# Fitting a minibinder to L-threonylcarbamoyladenylate synthase

This site on an Actinomycetaceae L-threonylcarbamoyladenylate synthase posed a mixed chemical problem. A largely nonpolar helix face lay beside an exposed strand edge and loops bearing basic residues, so an 80-residue minibinder had to meet hydrocarbon, backbone and charge together.

Target sequence: MDTCDAAVAALARGELVVLPTDTVYGLGADAFSRAAVTRLLTAKGRGRDKPSPVLVASMDDAARLTSAIPAGARALAAAYWPGALTLILPANNSIGWDLGETHGTVALRMPDHPLALELLRRTGPLAVSSANLTEHAPAL

Starting binder: MIYLFIRVDFIVGINAKNKEQIALAEKVFEVLLDFYKDDLDKLNVYVLDDKGEIRQIFGKEPDDFDKKIFLTAYNYVKDQ

A model of the two together, with the target as the first chain:
Amino acid sequence: MDTCDAAVAALARGELVVLPTDTVYGLGADAFSRAAVTRLLTAKGRGRDKPSPVLVASMDDAARLTSAIPAGARALAAAYWPGALTLILPANNSIGWDLGETHGTVALRMPDHPLALELLRRTGPLAVSSANLTEHAPAL
Amino acid sequence: MIYLFIRVDFIVGINAKNKEQIALAEKVFEVLLDFYKDDLDKLNVYVLDDKGEIRQIFGKEPDDFDKKIFLTAYNYVKDQ
Repeated sequence: MDTCDAAVAALARGELVVLPTDTVYGLGADAFSRAAVTRLLTAKGRGRDKPSPVLVASMDDAARLTSAIPAGARALAAAYWPGALTLILPANNSIGWDLGETHGTVALRMPDHPLALELLRRTGPLAVSSANLTEHAPAL
Repeated sequence: MIYLFIRVDFIVGINAKNKEQIALAEKVFEVLLDFYKDDLDKLNVYVLDDKGEIRQIFGKEPDDFDKKIFLTAYNYVKDQ
């Protein structure tokens, strides 16, 4: 069983995973599981008033999560994704998800890290906050 | 500690904490200036400090709705 197999299985059970990204290690939850998203926010000590951004591996996933991708945003994604650029776009309200109090927005990023991209391709979009390795990294 | 927000018909948020992020912010601003060159009144640039105070540095003053949206954007970006 490879490392992605274990992470995919954990996410399918509604559990959180730690994944590398091009900026920081992230703590990730299935973006379409309200229970997993709630667990993520609780683990970070955050309320629903501070929702997490969502990582994607493709523009198709970005389009599915948004009600629109303006032409300027498409230009920036073409130039800088995968990369550290975060785009804050109108959220798609028709897909049955609940990230918290987003005020009609979703923050998207396509991370420039091969393991993160492989996981995102297999699981779909993940809600991801920075991992505090001292809080949960040694959990054994 | 400077968070730069560039708003057109969407928002880009950048935590300008190091030289690489500052360079990204400059490149993004150049792309958006060129892309919106015939419609520059849509382009707004704000700085948000770590106390949550918004200061406009280009374009229009933010209203109360804009400030709510930018605080949401700040919370997204500080995690990255």

All structures and binding outcomes here were computed predictions, not measurements. Replacements were made in the binder, and each design was built on and compared with the baseline, the best design up to that point.

## I11E

The I11E design looked like a wash in the prediction and was not kept. Binder I11, on the second strand, made a backbone hydrogen bond with target I88 and packed against it. Glutamate did both too, consistent with a strand pairing that depended little on the side chain.

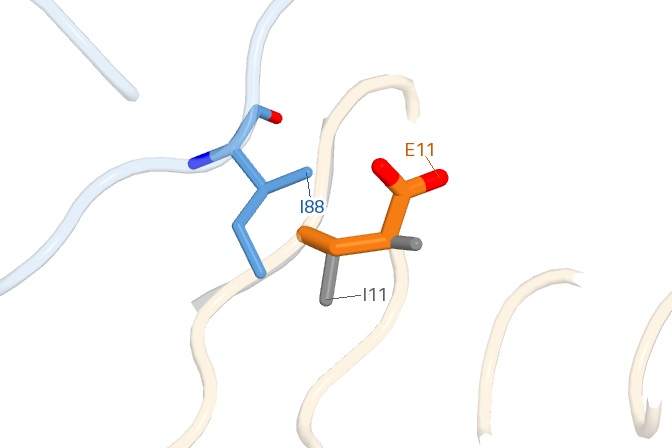
I11E beside target I88, with the old side chain in gray, the new one in orange and target residues in blue. Here and below, any dashes link polar atoms that lie close in one sampled model; the text goes by what most predictions agree on, which may be fewer bonds.

## K19P and E30K

Relative to the baseline, K19P with E30K was predicted to favor complex formation strongly, and this design became the baseline. Neither first-helix position had a steady target contact before or after. Elsewhere, binder L24 gained target L85 and binder V77 gained target T86, while binder V28 lost target Y80. Proline might have stiffened the start of the helix, and lysine shifted its charge, but the contacts neither explained the gain nor divided the credit.

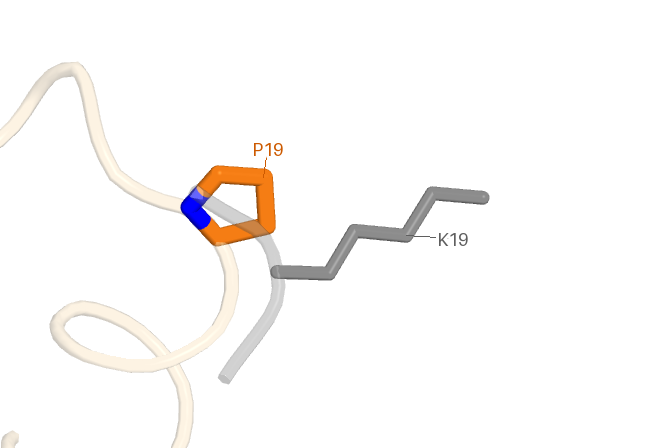
K19P, with no target residue near enough to be drawn.

## D9T

With D9T present, the binder's predicted hold loosened greatly, and the replacement was dropped. Binder D9 sat in a loop against target P70, which threonine only grazed. The branched, neutral side chain may have suited the loop's shape less well.

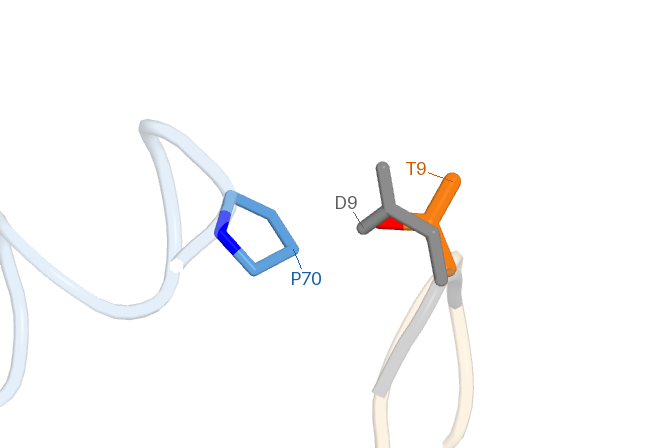
D9T beside target P70.

## V31F and F35E

The V31F and F35E design looked like a step backward in the model and was set aside. On the first helix, phenylalanine at 31 extended valine's contact with target L76 to A75 and Y80. Binder F35 had covered target A71, G72 and A75, whereas glutamate only brushed G72 and A75. A carboxylate seemed a poor match for that nonpolar patch, though this design alone could not separate the replacements.

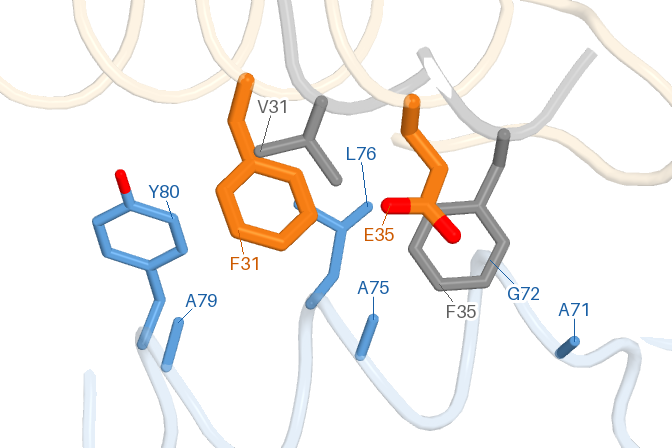
V31F and F35E among target A71, G72, A75, L76, A79 and Y80.

## V31F

Against the baseline, V31F alone was predicted to favor complex formation, and it joined K19P and E30K in the new baseline. The ring kept valine's contact with target L76 and added A75, probably covering the helix face more fully. Binder G13 also gained a backbone hydrogen bond with target T86, although binder F10 lost target L76 and L87. This result pointed to F35E as the liability in the preceding pair.

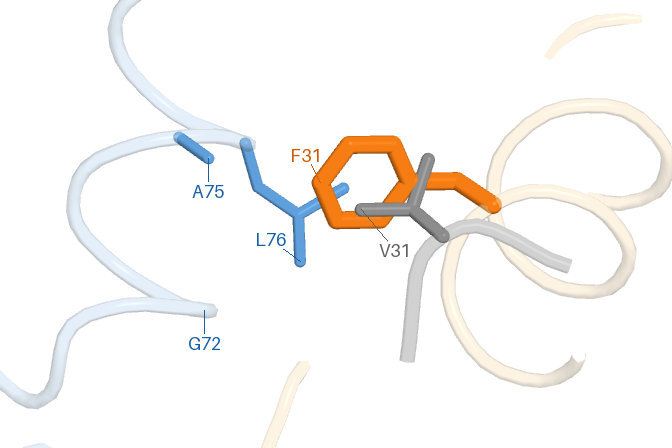
V31F beside target G72, A75 and L76.

## I14L and K68H

With I14L and K68H, the modelled hold loosened, so neither was kept. On the second strand, leucine packed against target L85, which binder I14 had only skimmed. On the second helix, histidine largely gave up the packing of binder K68 against target H103. Lysine's longer reach may have mattered, but either replacement could have caused the decline.

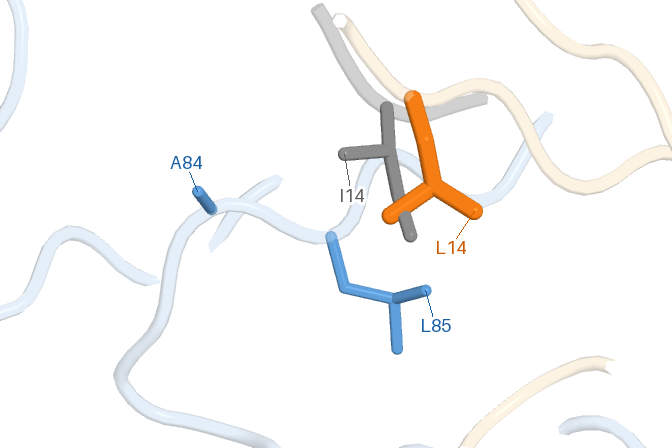
I14L beside target A84 and L85.

## I14L and V28Y

The I14L and V28Y design also looked like a setback for predicted binding and was discarded. This time binder L14 had no steady contact. Tyrosine at 28, on the first helix, kept valine's packing against target L76 and Y80 and added both packing on target L85 and a hydrogen bond to its backbone. However, binder G13 lost its bond to target T86, and binder L24 lost target Y80 and A84. The bulky ring may have displaced its neighbors, although I14L, common to this design and the previous one, was also suspect.

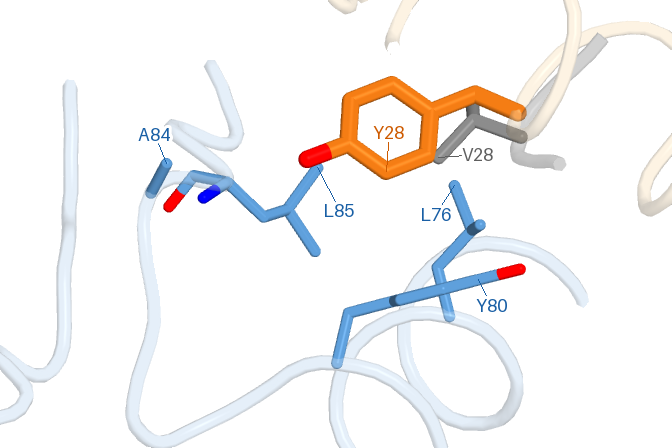
V28Y among target L76, Y80, A84 and L85.

## D9T and F31Y

Compared with the baseline, D9T with F31Y was predicted to disfavor complex formation strongly, and both were dropped. Threonine again barely reached target P70. Tyrosine kept the ring's contacts with target A75 and L76 and added Y80. Because D9T had already been very costly alone, the result said little about tyrosine at 31.

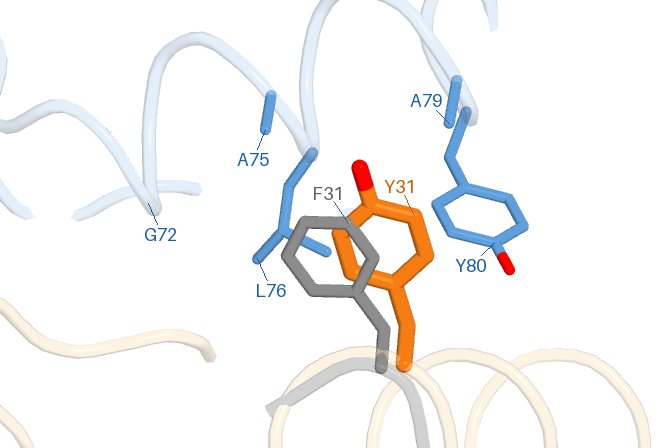
F31Y among target G72, A75, L76, A79 and Y80.

## F35M

With F35M, the computed hold loosened sharply, and phenylalanine stayed. Methionine still packed against target G72 and A75 but lost A71, while neighboring binder Y36 lost its packing and backbone hydrogen bond at target G72. Glycine and alanine leave a shallow surface, which a flat ring probably covered better than either methionine or glutamate.

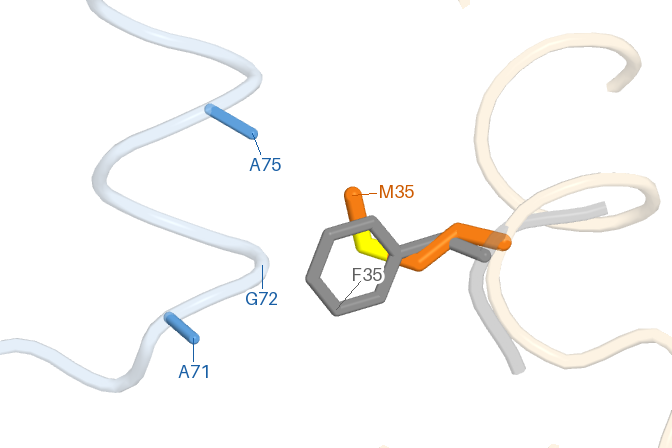
F35M beside target A71, G72 and A75.

## Q80D

The Q80D design looked like a large step backward in the prediction and was not kept. Binder Q80, the terminal residue, had packed against target P53 and hydrogen-bonded to target R109 and, through its backbone, target T23. Aspartate traded all this for a salt bridge with R109. The charge pair apparently could not make up for glutamine's longer reach and broader fit.

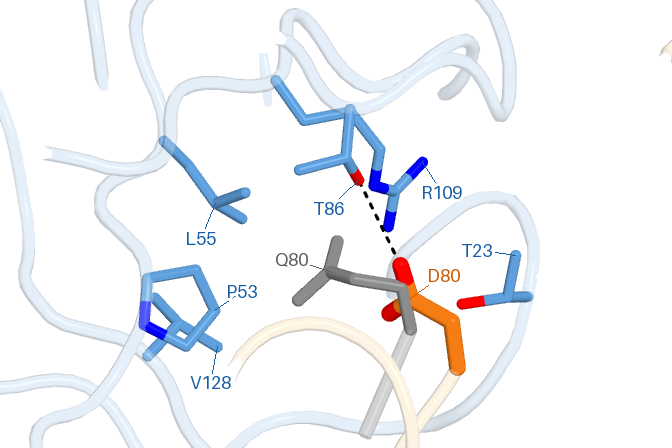
Q80D among target T23, P53, L55, T86, R109 and V128.

## I11V and K68E

Relative to the baseline, I11V with K68E seemed to leave predicted complex formation unaffected, so neither was adopted. Valine preserved the backbone bond and packing at target I88. Glutamate kept the packing against target H103 and added a hydrogen bond to it. Unless the effects cancelled, position 68 did not require a positive charge.

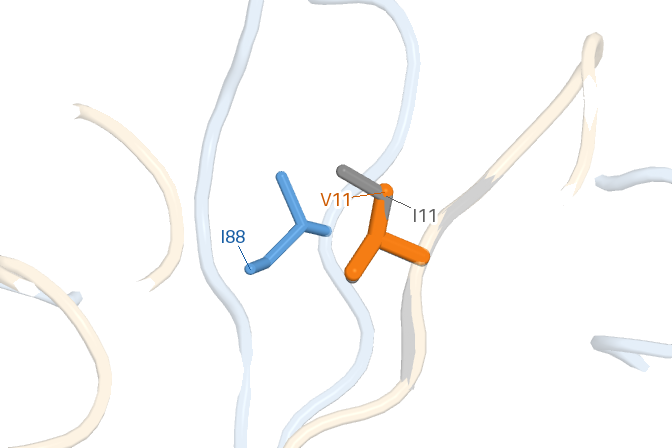
I11V beside target I88.

## E20K and F35E

With E20K and F35E, the predicted hold loosened, and the pair was dropped. Position 20, on the binder's first helix, made no steady contact as either residue. Glutamate at 35 lost the ring's whole footprint on target A71, G72 and A75. Given the earlier designs, F35E was the likelier cause, though E20K was never tried alone.

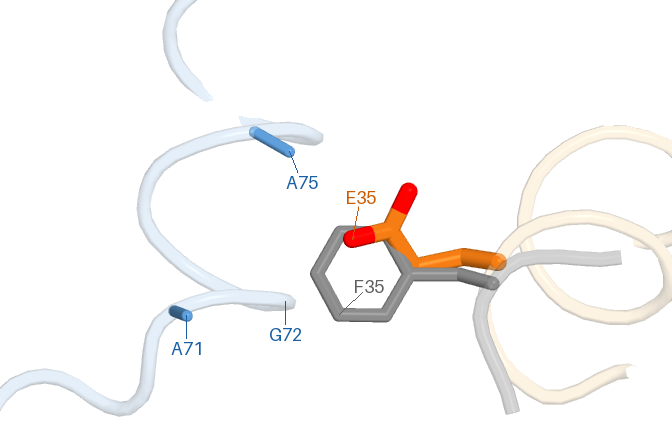
F35E beside target A71, G72 and A75.

## F31M and D79E

The F31M and D79E design looked like a loss in the model and was set aside. Methionine kept target A75 and L76 and added A79 and Y80. At the end of the second helix, glutamate kept aspartate's salt bridge with target R46, added one with target K44, packed against target R46, P53 and S129, and hydrogen-bonded to the backbone of target S130. These richer contacts did not explain the outcome. Both side chains were more flexible than their predecessors, a possible cost that could not be pinned on either.

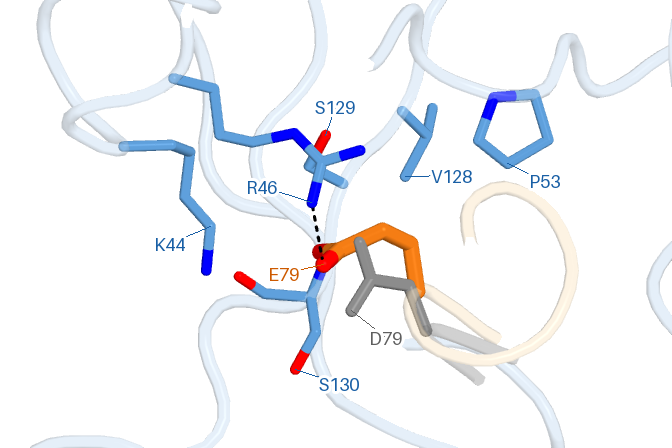
D79E among target K44, R46, P53, V128, S129 and S130.

## I14A and V77L

Against the baseline, I14A with V77L was predicted to leave complex formation about the same, and the pair was not kept. Alanine gave up isoleucine's slight contact with target A84 and L85. On the second helix, leucine packed against target T86 and I88, where valine had only brushed I88. Meanwhile, binder G13 lost its bond to target T86, and binder K27 and V28 lost target Y80, so gains and losses may have balanced.

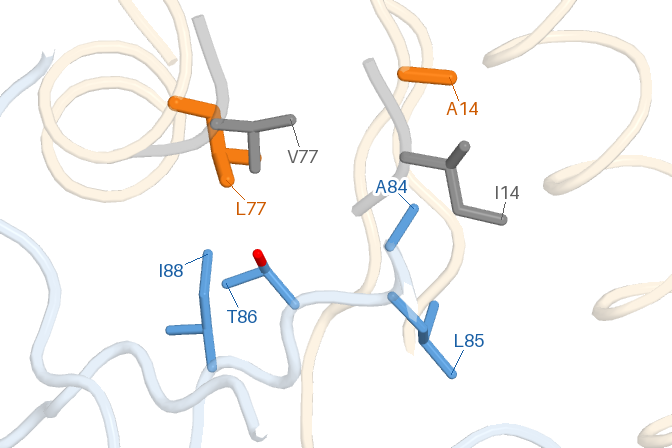
V77L and I14A among target A84, L85, T86 and I88.

## D9E

With D9E, the modelled hold loosened greatly, and aspartate stayed. Glutamate retained both the charge and the packing against target P70, so that contact did not explain the loss. Together with D9T, this suggested a need for aspartate's particular geometry, perhaps a short carboxylate that stabilized the binder's own loop.

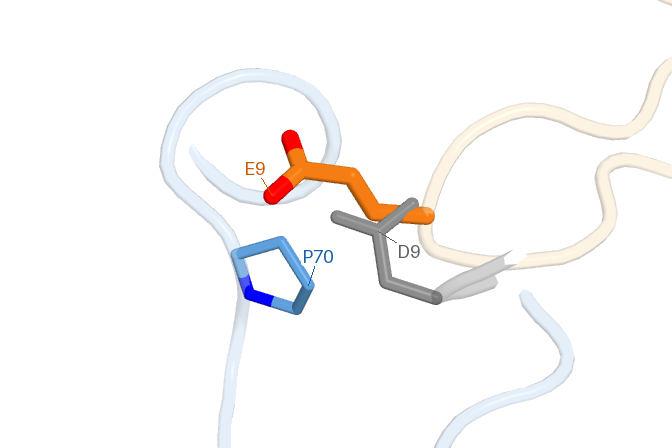
D9E beside target P70.

## F10Y and Q21T

The F10Y and Q21T design looked like a wash in the prediction and was not adopted. Tyrosine kept the loop phenylalanine's packing against target P70, G72, A73 and L89 and added a hydrogen bond to the backbone of A73. On the first helix, glutamine had grazed target T23 and A84, and threonine grazed only A84. Binder Y36 lost its grip on target G72, which may have offset the new bond.

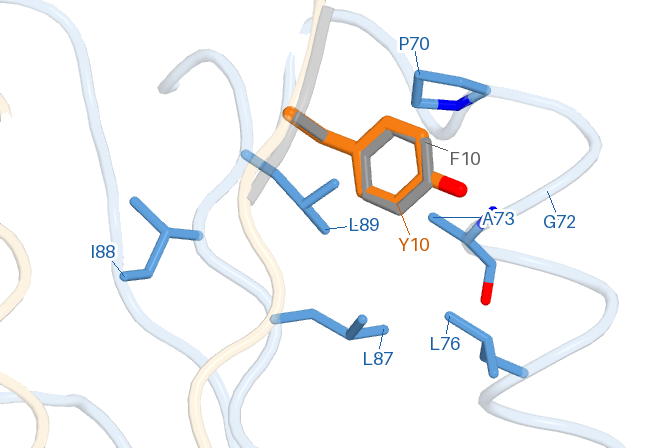
F10Y among target P70, G72, A73, L76, L87, I88 and L89.

## The final design and the site's preferences

The best design carried K19P, E30K and V31F. It was predicted to bind far better than the start, with a confidently modelled interface.

Final binder: MIYLFIRVDFIVGINAKNPEQIALAEKVFKFLLDFYKDDLDKLNVYVLDDKGEIRQIFGKEPDDFDKKIFLTAYNYVKDQ

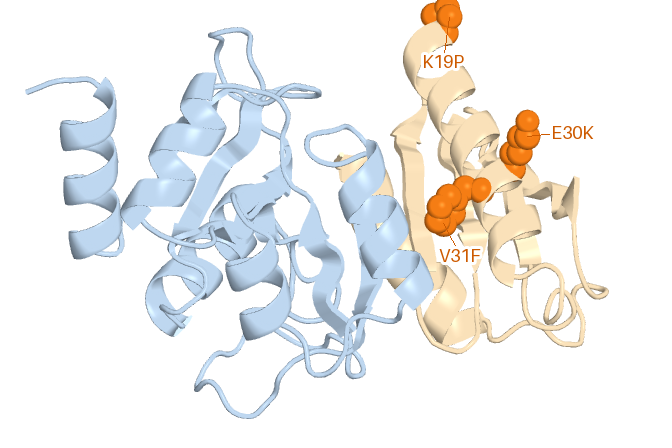
The final complex, with the target in pale blue, the binder in pale orange and side chains that differ from the start as orange spheres.

The predictions favored aromatic cover on the target's nonpolar helix: binder F31 over A75 and L76, F35 over A71, G72 and A75, and a ring at binder position 10 between target P70 and L89. Along the strand edge, binder positions 11 and 13 paired with target I88 and T86 through backbone, and position 11 tolerated isoleucine, valine or glutamate. Binder P19 and K30 were favored as a pair despite lacking steady target contacts.

Toward the basic loops, the favored design kept binder Q80 against target T23, P53 and R109, and binder D79 paired with target R46. Binder Y76 packed against target P51, S52, P53, I88 and A107 and hydrogen-bonded to T105, but its importance went untested.

The predictions argued most clearly against threonine or glutamate in place of binder D9, a flexible or acidic side chain in place of F35, and aspartate in place of Q80. Designs with added salt bridges or hydrogen bonds did not come out ahead. The predictions instead favored preserving the existing fit while covering more of the target's helix with phenylalanine at position 31.